# Antibody edits against a CdiI immunity protein

The site on this CdiI immunity protein domain-containing protein poses a mixed chemical problem. An exposed strand offers backbone hydrogen bonds, while nearby helices set hydrophobic side chains among acidic and basic ones. A binder has to cover the greasy surface without stranding polar groups away from water.

Target sequence: MGSFFNIGRKPCSNNYSDRSLTVGLDRSSSNALEALFDDAFQEHYPELHEKIMLYLPLDQIVLAELEKEEFNVAIKAVRECINNRTELTRGQTSQKLAWEEYMEPIIQQDERYQQS

Starting antibody Fv: VH: EVQLVESGGGLVQPGGSLRLSCAASGFTTNLGRMNWVRQAPGKGLEWVGEIITTTTESTTHYAESVKGRFTISRDDSKNSLYLQMNSLKTEDTAVYYCARDGGGYYINGELQGAFGPWGQGTTVTVSS VL: DIVMTQTPLSLSVTPGQPASISCKSSQSVLDDDGNTLLNWVLQKPGQSPQRLIYEVDERDSGVPDRFSGSGSGTDFTLKISRVEAEDVGVYYCMQSVGYLTFGQGTKLEIK

Numbering runs sequentially along each chain. Binder residues are marked VH or VL, and unmarked residues belong to the target. All structures and effects on binding here come from computational prediction, not from experiments. Each trial edits the parent, the best design so far.

## The helical faces

Trial 1 modifies the binder through T to I at VH position 55 and N to L at VL position 35, and its predicted affinity falls sharply. Both new side chains keep their packing but cannot form hydrogen bonds. VH I55 loses the hydroxyl bond to E100, and VL L35 loses bonds to N31 and the S28 backbone. Unpartnered polar groups may explain the drop, though neither edit is tested alone.

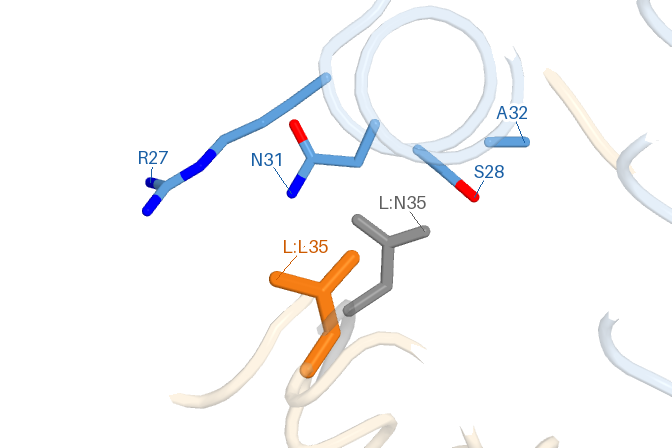
N to L at VL position 35, with the old side chain gray, the new one orange, and target R27, S28, N31 and A32 blue. In every panel, a dashed line is a polar contact in that particular model; the text follows the consensus of the predictions, so the two can differ.

Trial 2 makes two changes: G to F at VH position 103 and N to S at VL position 35. The predicted outcome for binding is essentially no change, so the parent stays. The ring reaches S29, S94, L97, A98 and Y102, and the serine still bonds to N31. However, the serine misses the S28 backbone, and VH N108 loses bonds to the target strand, so gains and losses may cancel.

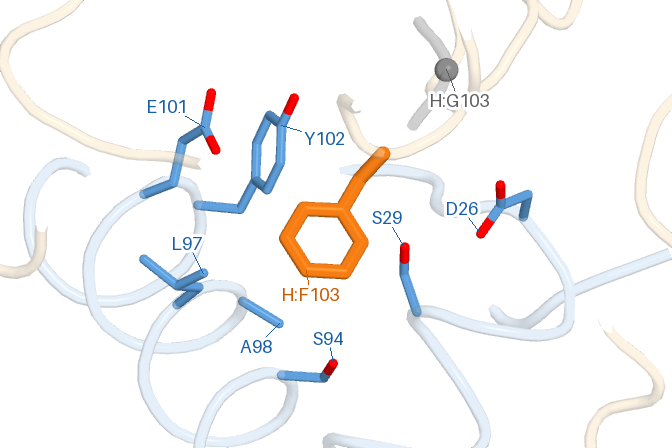
G to F at VH position 103, near target S29, S94, L97, A98 and Y102.

In trial 3, Y to V at VH position 105 with D to F at VL position 33 appears to leave the modelled binder better at binding. Valine touches L25 and Y102, as tyrosine does. Phenylalanine gives up a hydrogen bond to Q95 but extends the packing on N31, A32 and Q95 to A35 and G91. This uncharged patch may prefer a neutral partner, although the credit cannot be divided. Both edits carry forward.

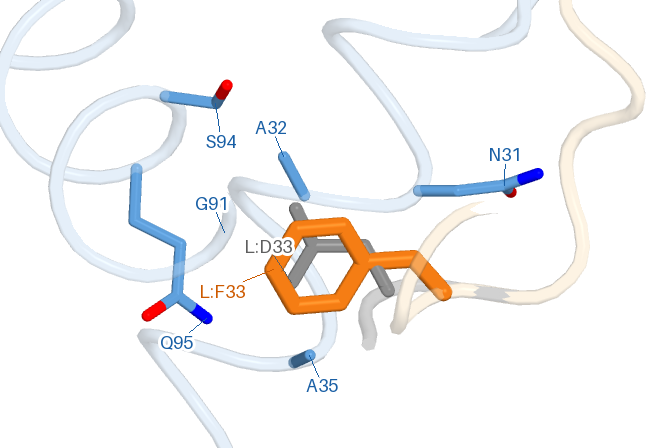
D to F at VL position 33, near target N31, A32, A35, G91 and Q95.

## The surface under VL

Trial 4 flags D to E at VL position 57 as a possible no-op for predicted affinity, and the parent stays. The longer acid loses the salt bridge to R27, as does VL E55. These bridges seem dispensable, perhaps because VL E58 also sits by that arginine.

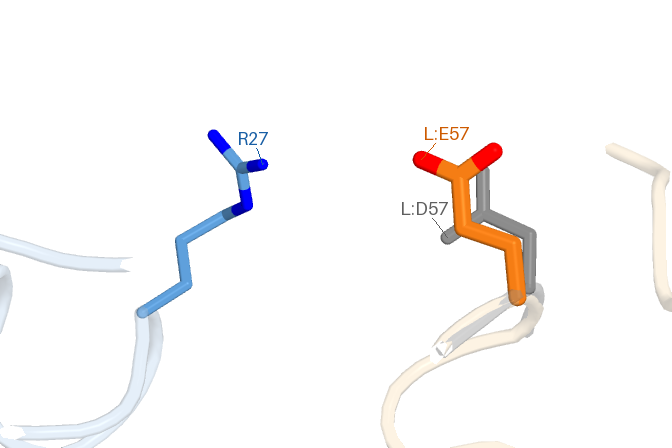
D to E at VL position 57, with target R27.

With N to Y at VL position 35 in trial 5, the binder's predicted hold is about unchanged, and the edit is set aside. Tyrosine trades the hydrogen bonds to S28 and N31 for packing that includes R27, while VL D31 gains a bond to S28. The asparagine's bonds thus look replaceable, which casts some suspicion on the VH edit in trial 1.

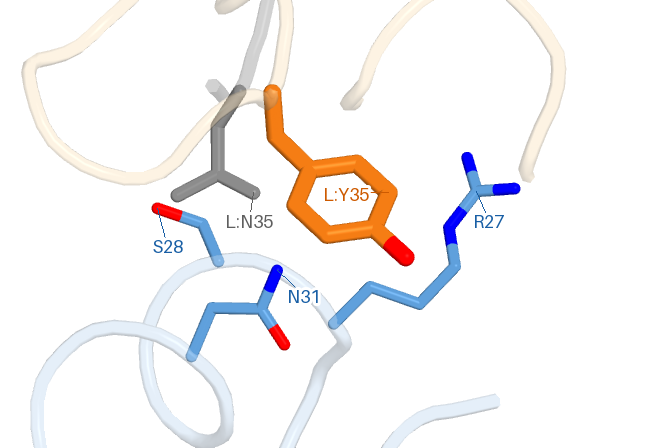
N to Y at VL position 35, with target R27, S28 and N31.

Against the parent, trial 6's variant, F to N at VL position 33, ties on predicted affinity. Asparagine covers less surface but hydrogen-bonds to Q95 and the G91 backbone. Polar contacts can apparently stand in for the ring. The parent keeps phenylalanine.

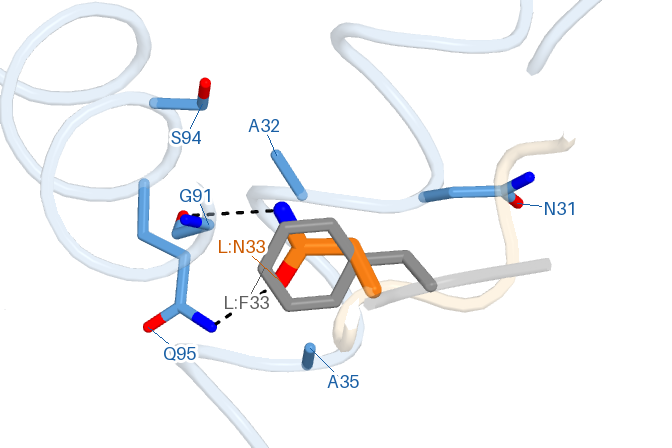
F to N at VL position 33, near target A32, G91 and Q95.

Trial 7 modifies the binder through F to A at VL position 33 and Y to Q at VL position 99, and its computed affinity falls. Alanine reaches only N31, and glutamine hardly meets R90, against which the tyrosine rests. Either loss of packing could be responsible, and neither edit is kept.

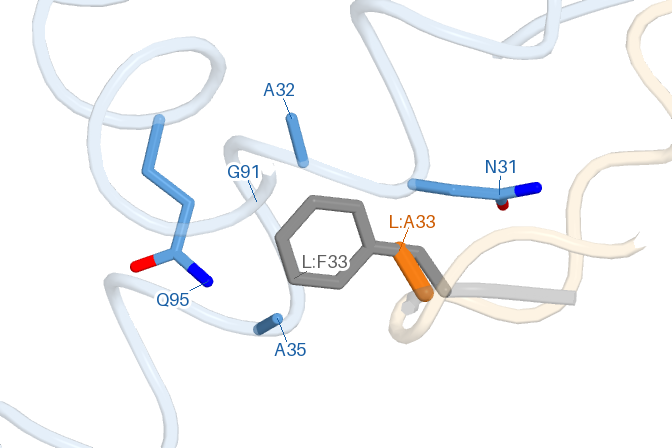
F to A at VL position 33, near target N31, A32, A35, G91 and Q95.

## CDR-H3 and the target strand

Trial 8 makes one change: G to P at VH position 104. The predicted outcome for binding is an improvement, and this variant becomes the parent. A backbone hydrogen bond with D26 gives way to packing against the same residue. Proline restricts the backbone and may hold the loop in a shape suited to binding, though the contacts alone do not establish this.

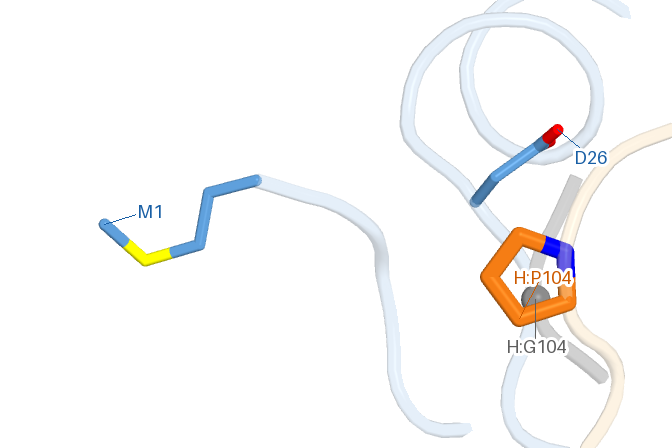
G to P at VH position 104, with target M1 and D26.

In trial 9, N to Y at VH position 108 appears to leave the modelled binder worse at binding, so asparagine stays. Tyrosine keeps the L21 contact and backbone pairing with T22, and adds contacts with K10 and Q109. It loses the side-chain bond to the T22 backbone, suggesting that a small amide fitted to the strand is worth more than extra reach.

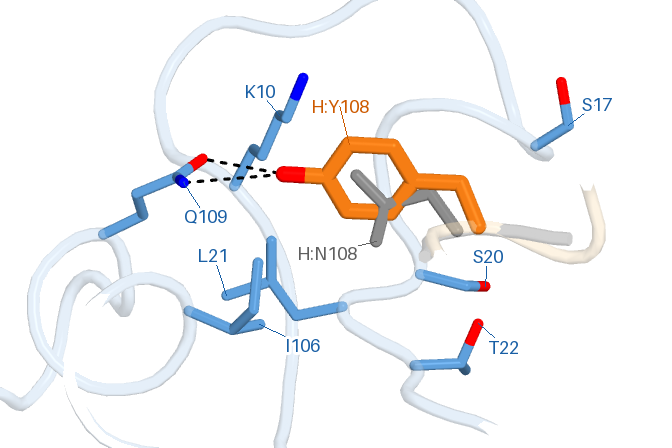
N to Y at VH position 108, near target K10, L21, T22 and Q109.

Trial 10 flags G to H at VH position 103 as possibly neutral for predicted affinity. Histidine leans on D26 in place of glycine's backbone hydrogen bond, while VH P104 loses its own contact there. This looks like an even exchange, and the parent stays.

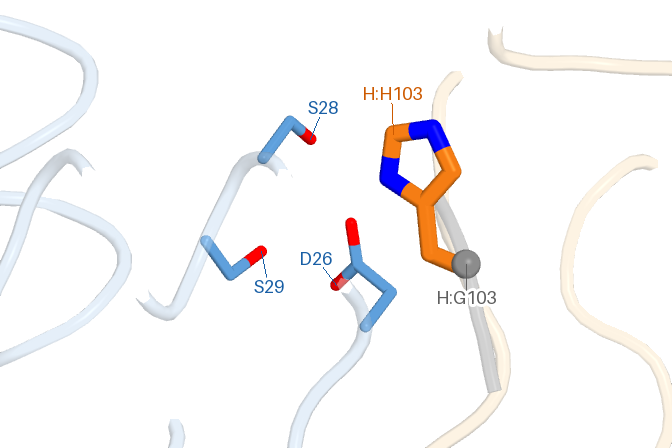
G to H at VH position 103, with target D26, S28 and S29.

## The charged patches around R90, R27 and K96

With G to Q at VL position 98 in trial 11, the binder's expected hold is much the same. Neither residue does more than graze R90, so the added side chain seems to find no partner. The edit is not kept.

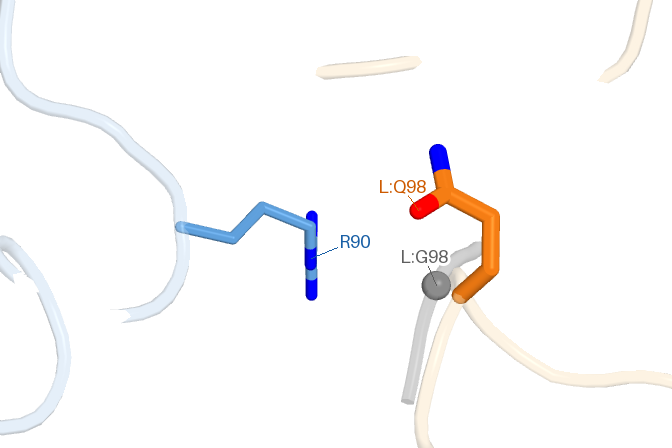
G to Q at VL position 98, with target R90.

Against the parent, trial 12's variant, E to Q at VL position 55 with V to E at VL position 97, ties on computed affinity and is set aside. Glutamine replaces a like-charge approach to D26 with a hydrogen bond but gives up the R27 salt bridge, plausibly a balanced trade. VL E97 bonds to R90 through its backbone and forms no salt bridge.

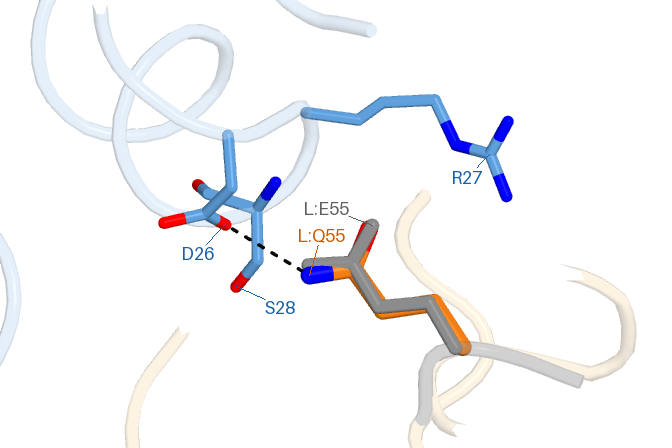
E to Q at VL position 55, with target D26, R27 and S28.

Trial 13 modifies the binder through T to Y at VH position 54 and E to W at VL position 58, and its predicted affinity holds steady. Tyrosine lies against K96 and L97, as threonine does, while tryptophan leaves R27 for M1. Nearby, K96 loses a hydrogen bond from VH T56 and gains a salt bridge with VH E57. The added bulk brings no evident net benefit, and the parent stays.

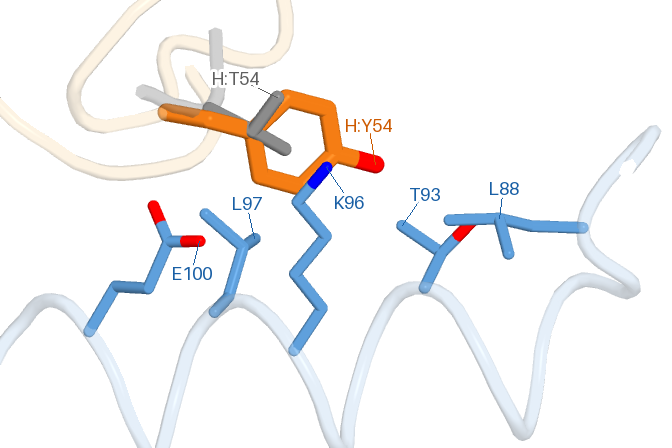
T to Y at VH position 54, near target T93, K96, L97 and E100.

Trial 14 makes two changes: E to H at VL position 55 and D to E at VL position 57. The predicted outcome for binding is no clear change, and neither is kept. Both positions lose their salt bridges to R27, but histidine lies along D26, R27 and S28 and still bonds to S28. Relief of repulsion from D26 may offset the loss.

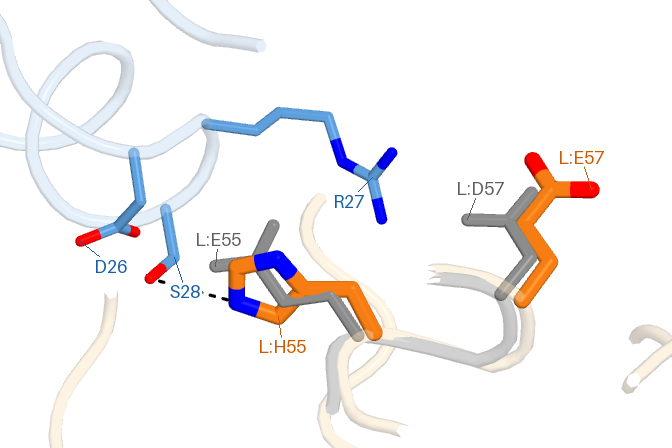
E to H at VL position 55 and D to E at VL position 57, with target D26, R27 and S28.

## The whole interface

The best design is the trial 8 variant, carrying VH P104, VH V105 and VL F33. It is predicted to bind far better than the start, with a confidently modelled interface.

Final sequence: VH: EVQLVESGGGLVQPGGSLRLSCAASGFTTNLGRMNWVRQAPGKGLEWVGEIITTTTESTTHYAESVKGRFTISRDDSKNSLYLQMNSLKTEDTAVYYCARDGGPVYINGELQGAFGPWGQGTTVTVSS VL: DIVMTQTPLSLSVTPGQPASISCKSSQSVLDDFGNTLLNWVLQKPGQSPQRLIYEVDERDSGVPDRFSGSGSGTDFTLKISRVEAEDVGVYYCMQSVGYLTFGQGTKLEIK

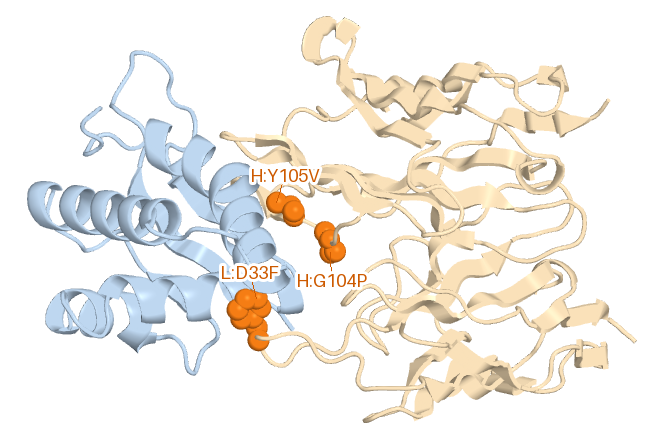
The final complex, with the target pale blue, the binder pale orange and side chains that differ from the start as orange spheres.

The predictions favor a CDR-H3 that follows the target strand, with proline at VH 104, backbone pairing from VH Y106 to G24, and asparagine rather than a bulky ring at VH 108. Hydrophobic VH V105 and VH I107 cover L25, Y102, V23 and I106.

On the helices, they favor a neutral residue at VL 33 that reaches G91 and Q95, whether phenylalanine or asparagine. They also support keeping the VH T55 hydroxyl at E100 and the VL Y99 ring on R90, although that evidence comes from paired edits. VL 35 accepts asparagine or tyrosine. Acids at VL 55, 57 and 58 surround R27, yet each can be replaced without a clear predicted cost.

The combinations to avoid are purely aliphatic side chains at both VH 55 and VL 35, and stripping the packing from both VL 33 and VL 99. Added bulk at VH 54, VH 103 or VL 98 brings no predicted gain in the variants tried.